# Swapping side chains on a minibinder for a LppA family lipoprotein

The target is a LppA family lipoprotein from Kineosporia, possibly a single domain of it.

Target sequence: MSASMSQADAEKELQSRPSYEQGSKDYLAMLAEMRGVFDELAPDLKWTQKEPAEVSSGICAPPFQKIEAAESGTFEAGYAQGSTPDAAWPEAKQKLIDIAAQYGFTVVNELRDAPQDRAITISNGQDGTVEFGDYGNTTLAVNGSCLLHENATSGNPSGG

Starting binder sequence: NEELARRIARFAELVAKHPPSDEMERMFVELEDEVAKTDDKDLKSMIFQAKNAYTRLQFLYAP

Predicted starting complex, target first:
Amino acid sequence: MSASMSQADAEKELQSRPSYEQGSKDYLAMLAEMRGVFDELAPDLKWTQKEPAEVSSGICAPPFQKIEAAESGTFEAGYAQGSTPDAAWPEAKQKLIDIAAQYGFTVVNELRDAPQDRAITISNGQDGTVEFGDYGNTTLAVNGSCLLHENATSGNPSGG
Amino acid sequence: NEELARRIARFAELVAKHPPSDEMERMFVELEDEVAKTDDKDLKSMIFQAKNAYTRLQFLYAP
């Protein structure tokens, strides 16, 4: 349901969250840990990038779209040719879920869980999600929560 | 505008939950065209982020 939220309510919600800078650091750390699991348990995956990175940032989705000091970022561990072997998958899956939980991503949605057809999203209960896909190729990414930049809370906290 | 932003967010939700489909491709093309007709930098940012997610989905299902 898309309920209208006042600007003030939206700003108050974002003020209760970590800063953009802290969130970005946490997301990259989480993805690095997750990459380590797959590097160990699925070493034949051929990742297209050396390490996780922020790949974009921009204006938050509704109801936060008018808050200029807020952004949501996209962070990727990478793209990989190949799949996690069936024998390794139960351990890899559990470690992925455990790592996500350490960073507040605790709402697991296993959309598919079959050989070479796996899709998992893990929500932090806000608008942040970890996305893992494996369908002969593998993807791992985080769509970050909408977060306020640190300078915004000190420079212009009212008015938007 | 807010309606277009909501449609972009709904597209992103579909991309997160489903395999690629002809419907997704039509939605994306339509959204890109509509955003291109505006000078709204917020909408341009949102469609760019949605495109990133859609690109990941397309890679996942690439032959």

Every structure described here, and every gain, loss or lack of change, is a computational estimate rather than a measurement.

## 1. Tyrosine 61 to alanine

Problem: Tyr61, on the binder's third helix, hydrogen-bonds to the target's Arg112 and rests against its Tyr135. What happens when it is swapped for alanine?

Solution: The variant is a poorer predicted binder than the starting design, which remains the running best. It cannot be placed on the target with confidence. A plausible reason is that a lone methyl group cannot replace an aromatic ring against target Tyr135.

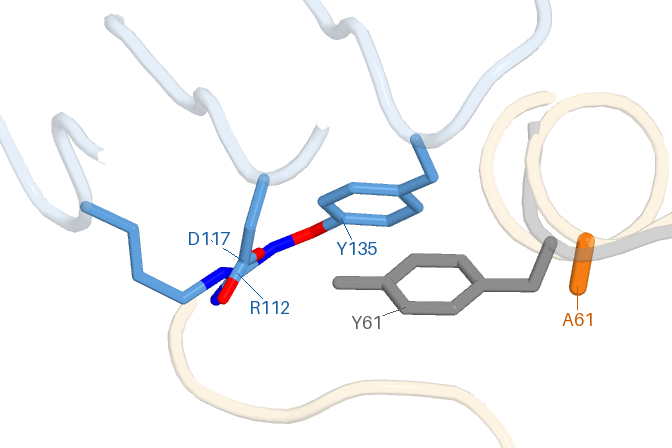
Tyrosine 61 to alanine, with the old side chain in gray, the new one in orange, and target Arg112, Asp117 and Tyr135 in blue. Only one of the repeated predictions is pictured each time, with dashes for its possible hydrogen bonds; the text follows the consensus of the predictions, so the two can differ.

## 2. Tyrosine 61 to lysine

Problem: Lysine is long, flexible and positively charged. How does it fare in place of binder Tyr61, which touches target Arg112 and Tyr135?

Solution: This swap is computed to be unfavorable, and no reliable binding geometry emerges. Lysine has no flat face to offer Tyr135, and its charge may sit poorly near the equally positive Arg112.

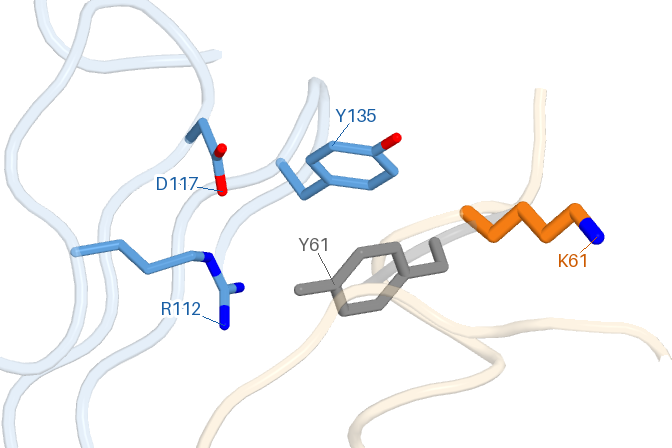
Tyrosine 61 to lysine, shown with target Arg112, Asp117 and Tyr135.

## 3. Tyrosine 61 to asparagine

Problem: Binder Tyr61 supplies both a hydrogen bond to target Arg112 and packing against target Tyr135. What does asparagine, a compact hydrogen-bonding residue, do here?

Solution: It ranks worse, and its placement on the target is uncertain. The ability to hydrogen-bond is apparently not enough. Alanine, lysine and asparagine all lack a ring, which suggests that aromatic packing matters at this position.

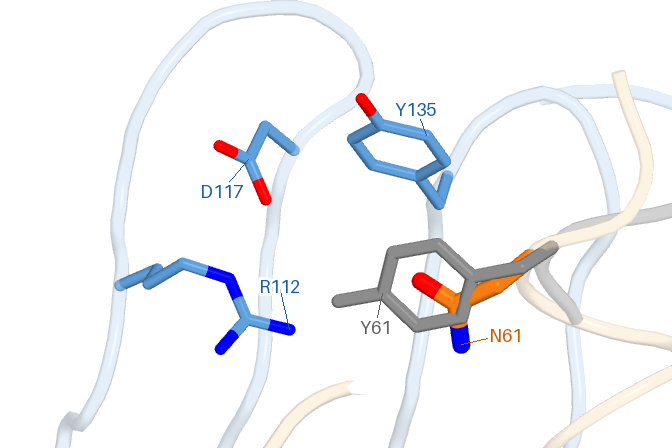
Tyrosine 61 to asparagine, with the variant laid onto the earlier design's pose beside target Arg112, Asp117 and Tyr135.

## 4. Phenylalanine 59 to tyrosine

Problem: On the same binder helix, Phe59 lies against target Tyr79, Ala80 and Asn137, and its backbone hydrogen-bonds to Asn137. What does adding a hydroxyl do?

Solution: Predicted binding is about the same, so the swap is not kept. The binder shifts, and Tyr59 meets target Tyr79 and Thr139. Binder Asp42, Lys44 and Ser45 gain contacts with target Gln65, Ile59 and Cys60, respectively, while binder Tyr61 loses its bond to target Arg112. These changes may roughly cancel.

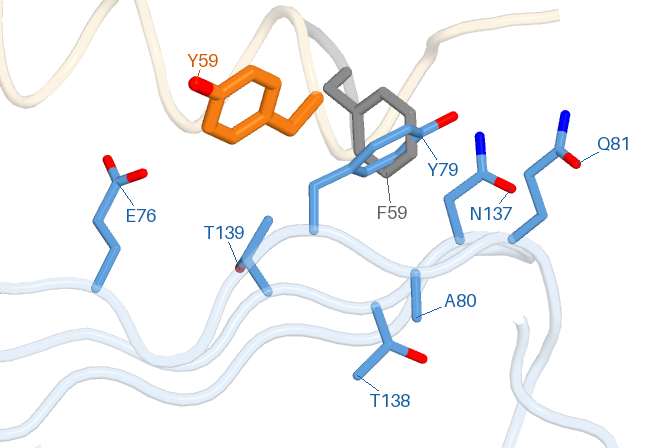
Phenylalanine 59 to tyrosine, among target residues including Tyr79, Ala80, Asn137 and Thr139.

## 5. Leucine 60 to phenylalanine

Problem: Binder Leu60, also on the third helix, nestles against target Gly133, Asp134 and Tyr135. How does a larger, aromatic side chain compare?

Solution: The result is a predicted loss, with no dependable model of the complex. Glycine has no side chain, so leucine probably sits close to the target's backbone, where a rigid ring may be hard to fit.

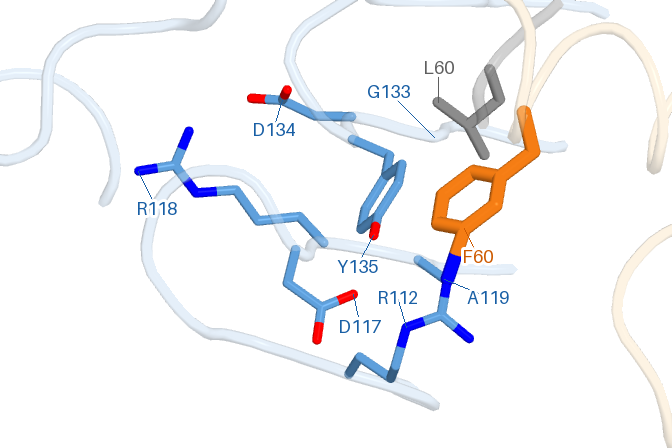
Leucine 60 to phenylalanine, near target Gly133, Asp134 and Tyr135.

## 6. Phenylalanine 59 to glutamine

Problem: Binder Phe59 touches target Tyr79, Ala80 and Asn137. What if its ring gives way to glutamine's flexible, neutral amide?

Solution: The variant is a far better predicted binder and becomes the running best. Gln59 hydrogen-bonds to target Glu76 while keeping the Tyr79 contact and the backbone bond to Asn137. An amide can donate a hydrogen bond to a carboxylate, which phenylalanine cannot do and tyrosine does not do in its model.

The binder also shifts. Its Lys41 forms a salt bridge with target Glu68 and leans on target Gln65, to which binder Asp42 now hydrogen-bonds. Binder Arg56 leaves target Tyr79, and binder Tyr61 loses its bond to target Arg112. The gain may reflect both the amide and this new seating.

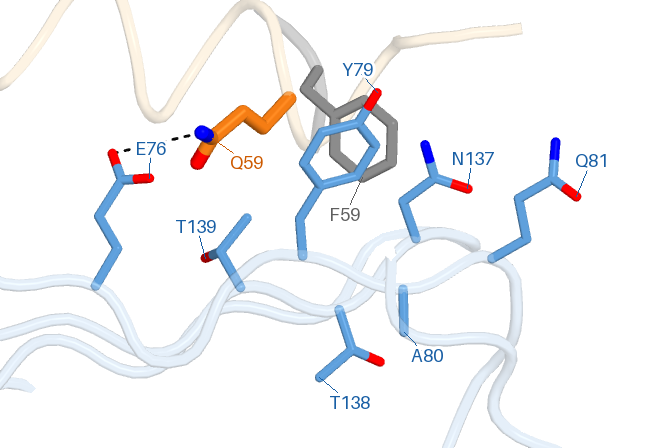
Phenylalanine 59 to glutamine, with target Glu76, Tyr79 and Asn137 among the residues drawn.

## 7. Phenylalanine 48 to methionine

Problem: In the running best, Phe48 on the third helix covers target Ser57, Gly58 and Ser72. How does methionine, also hydrophobic but more flexible, perform?

Solution: It ranks far worse. Met48 finds no lasting contact, and the binder moves. Its Asn52 and Tyr61 regain bonds to target Ser56 and Arg112, but its Lys41 and Asp42 lose their hold on the target's Gln65 and Glu68 region. Small strand residues probably form a flat patch that suits a ring better than a flexible chain.

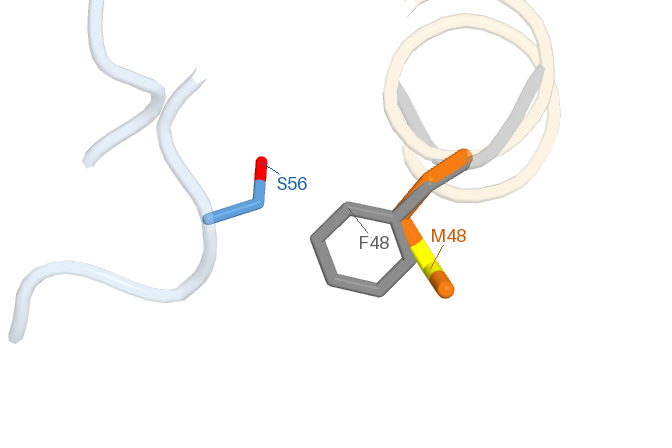
Phenylalanine 48 to methionine, with the old binder laid onto the new pose near target Ser56.

## 8. Glutamine 49 to tyrosine

Problem: The next binder residue, Gln49, only grazes Ala61 in a target loop. What comes of putting tyrosine there?

Solution: The swap is predicted to boost binding and joins Gln59 in the running best. Tyr49 presses against target Ala61 and hydrogen-bonds to its backbone. The longer, stiffer side chain seems to span a gap that glutamine leaves mostly open.

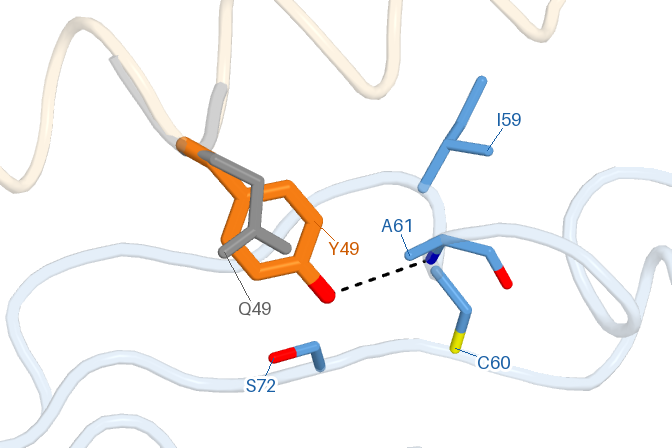
Glutamine 49 to tyrosine, alongside target Ile59, Cys60, Ala61 and Ser72.

## 9. Glutamine 59 to glutamate

Problem: Binder Gln59 hydrogen-bonds to target Glu76, touches Tyr79 and bonds through its backbone to Asn137. What is the effect of a similar shape carrying a negative charge?

Solution: Glutamate is computed to be unfavorable, so Gln59 stays. The Tyr79 and Asn137 contacts survive, but the hydrogen bond to Glu76 gives way to two neighboring negative charges. Repulsion and the missing donor are the likely causes.

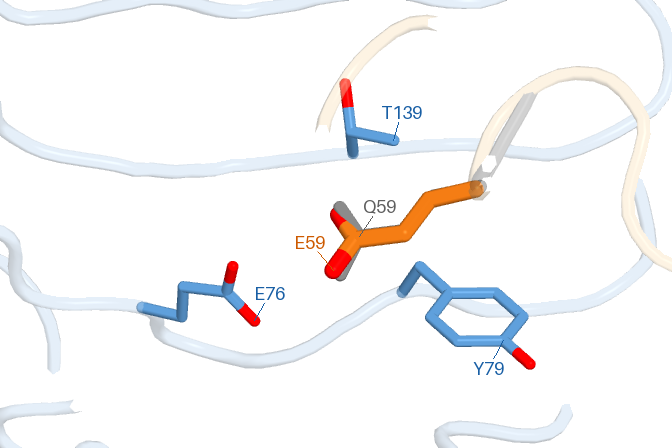
Glutamine 59 to glutamate, next to target Glu76, Tyr79 and Thr139.

## 10. Phenylalanine 48 to tyrosine

Problem: Binder Phe48 now lies across target Ser56, Ser57, Gly58 and Ser72. How does a hydroxyl on the ring affect the design?

Solution: The ranking is essentially unchanged, and Phe48 is retained. Tyr48 keeps most of the packing and hydrogen-bonds to the side chains and backbone of target Ser72 and Thr74. Binder Asn52 also gains a bond to target Asn143. The new bonds may only repay the cost of pulling polar groups away from water.

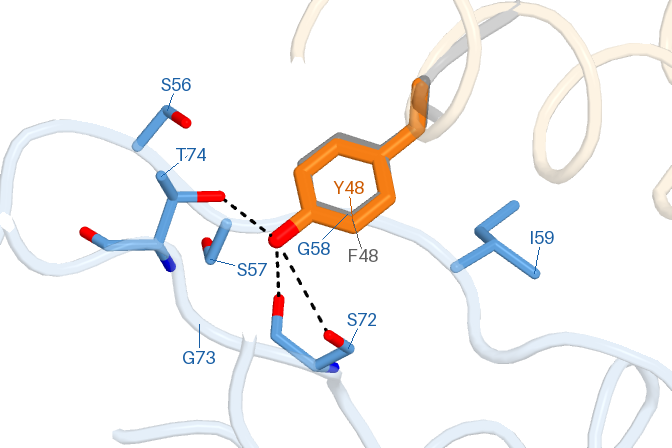
Phenylalanine 48 to tyrosine, with target residues including Ser57, Gly58, Ser72 and Thr74.

## 11. Arginine 56 to tyrosine

Problem: Arg56, on the binder's third helix, forms a salt bridge with target Glu76 and lies against it and Ala141. What happens with tyrosine instead?

Solution: This variant is a poorer predicted binder. Tyr56 contacts target Glu131, Ala141 and Asn143, hydrogen-bonding to the last, but the salt bridge is gone. On this acidic patch, a positive charge appears to be worth more than the new contacts.

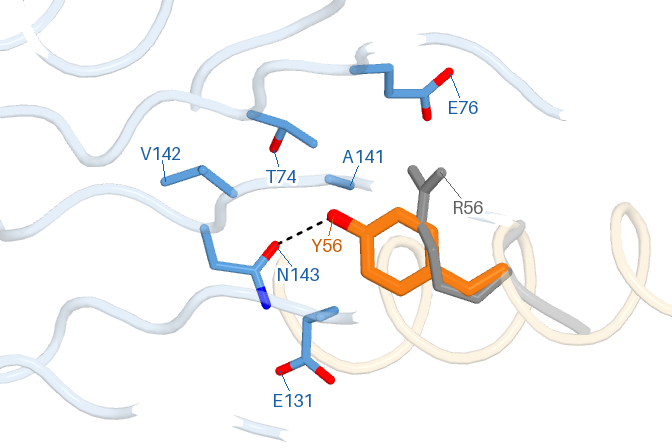
Arginine 56 to tyrosine, near target Glu76, Glu131, Ala141 and Asn143.

## 12. Arginine 56 to phenylalanine

Problem: How does a purely hydrophobic ring fare where binder Arg56 pairs with target Glu76 and touches Ala141?

Solution: The swap is predicted to diminish binding. Phe56 settles against target Glu131, Phe132, Gly133 and Thr139, and binder Leu60 gains a backbone-to-backbone bond with target Asn137. Both aromatic replacements find surface to touch, so the lost charge pair is their likeliest shared weakness.

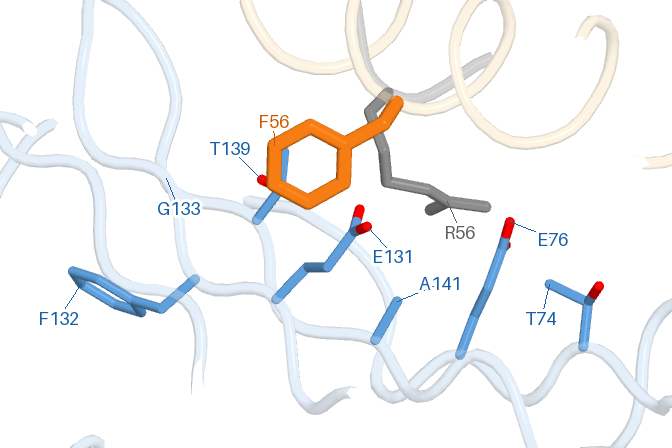
Arginine 56 to phenylalanine, shown with target Glu76, Glu131, Phe132, Gly133 and Thr139.

## 13. Tyrosine 49 to glycine

Problem: Binder Tyr49 rests on target Ala61 and bonds to its backbone. What follows from removing the side chain altogether?

Solution: A large predicted loss follows. Gly49 has no stable contact with the target, and binder Ser45 loses its hydrogen bond to the backbone of target Ile59. Besides giving up tyrosine's grip on the loop, flexible glycine may loosen the helix itself.

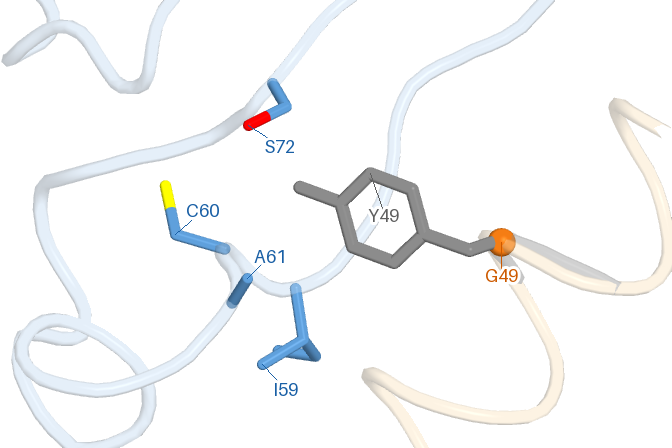
Tyrosine 49 to glycine, beside target Ile59, Cys60, Ala61 and Ser72.

## 14. Asparagine 52 to tyrosine

Problem: Midway along the binder's third helix, Asn52 touches target Thr74 and hydrogen-bonds to it. How does tyrosine, with its longer reach, compare?

Solution: It is computed to be strongly unfavorable, and the binder has no convincing placement. With no contacts to inspect, the cause is uncertain, but a bulky ring this central could hold the helix away from the target's strands.

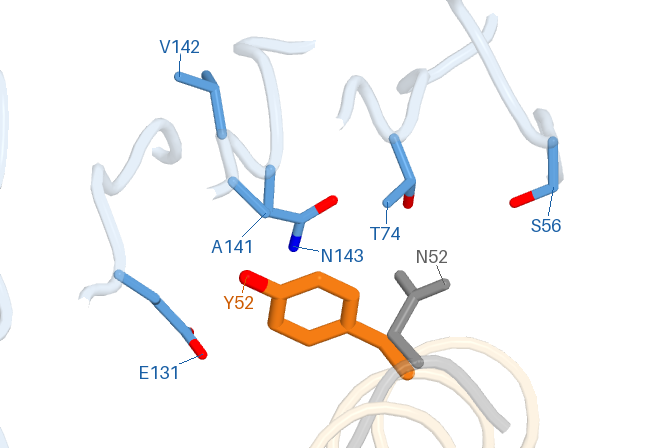
Asparagine 52 to tyrosine, among target residues including Ser56, Thr74 and Asn143.

## 15. Aspartate 42 to histidine

Problem: Early in the third helix, binder Asp42 hydrogen-bonds to Gln65 in a target loop. What does histidine, which can also form hydrogen bonds, do there?

Solution: The variant ranks far worse, and no trustworthy arrangement emerges to explain why. Histidine may fit poorly beside Gln65. Aspartate also tends to stabilize the start of a helix, so the cost could lie partly within the binder.

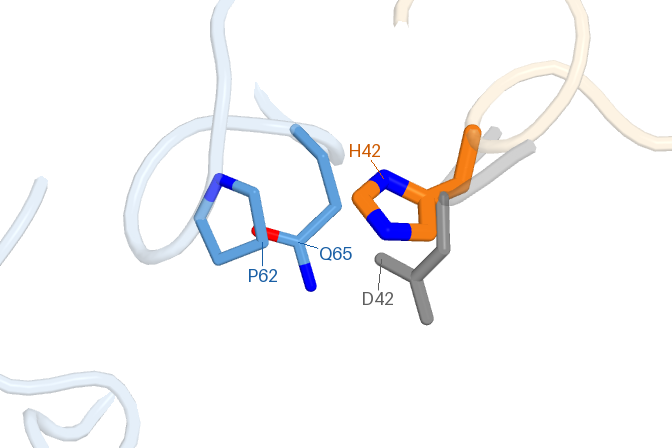
Aspartate 42 to histidine, with target Pro62 and Gln65.

## 16. Tyrosine 61 to phenylalanine

Problem: In the running best, binder Tyr61 leans on target Tyr135. What happens if its hydroxyl is removed?

Solution: Predicted binding is about level, and Tyr61 stays. Phe61 makes the same contact with Tyr135. This supports the idea that the ring is what counts, although the nonaromatic swaps were tested only on the starting design.

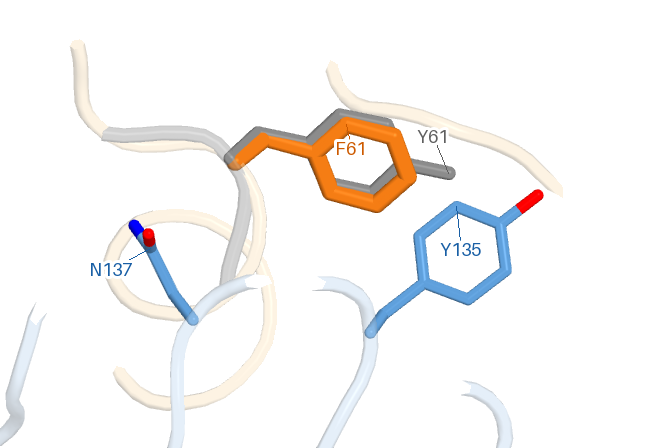
Tyrosine 61 to phenylalanine, near target Tyr135 and Asn137.

## The best design

The overall best carries two swaps, phenylalanine 59 to glutamine and glutamine 49 to tyrosine. It is a far better predicted binder than the start, and its interface is modelled with confidence.

Final binder sequence: NEELARRIARFAELVAKHPPSDEMERMFVELEDEVAKTDDKDLKSMIFYAKNAYTRLQQLYAP

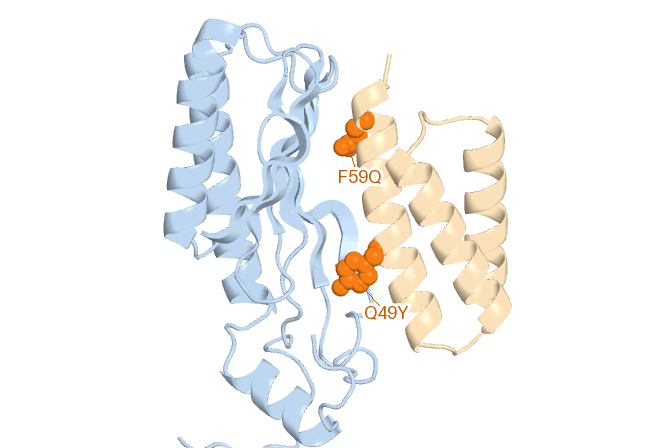
The whole final complex, with the target in pale blue, the binder in pale orange and the side chains that differ from the start as orange spheres.

## What this target wants from a binder

The predictions favor an interface carried by the binder's third helix and short tail. At the helix's start, Lys41 and Asp42 engage target Glu68 and Gln65, while Lys44, Ser45 and Tyr49 hold the target loop from Ile59 to Ala61. In the tail, the backbones of Ala62 and Pro63 bond to target Asn137 and Gln81. Of these binder positions, only 42 and 49 were varied, with aspartate and tyrosine ranking best.

Around target Glu76, the models prefer a positive arginine at binder position 56 and a neutral hydrogen-bond donor, glutamine, at 59. They favor aromatic rings at 48 and 61, where phenylalanine and tyrosine do about equally well, along with a compact asparagine at 52 and leucine at 60.

The largest predicted losses come from histidine at 42, methionine at 48, glycine at 49 and tyrosine at 52. The predictions also disfavor rings at 56 or 60, a negative charge at 59 and removal of the ring at 61.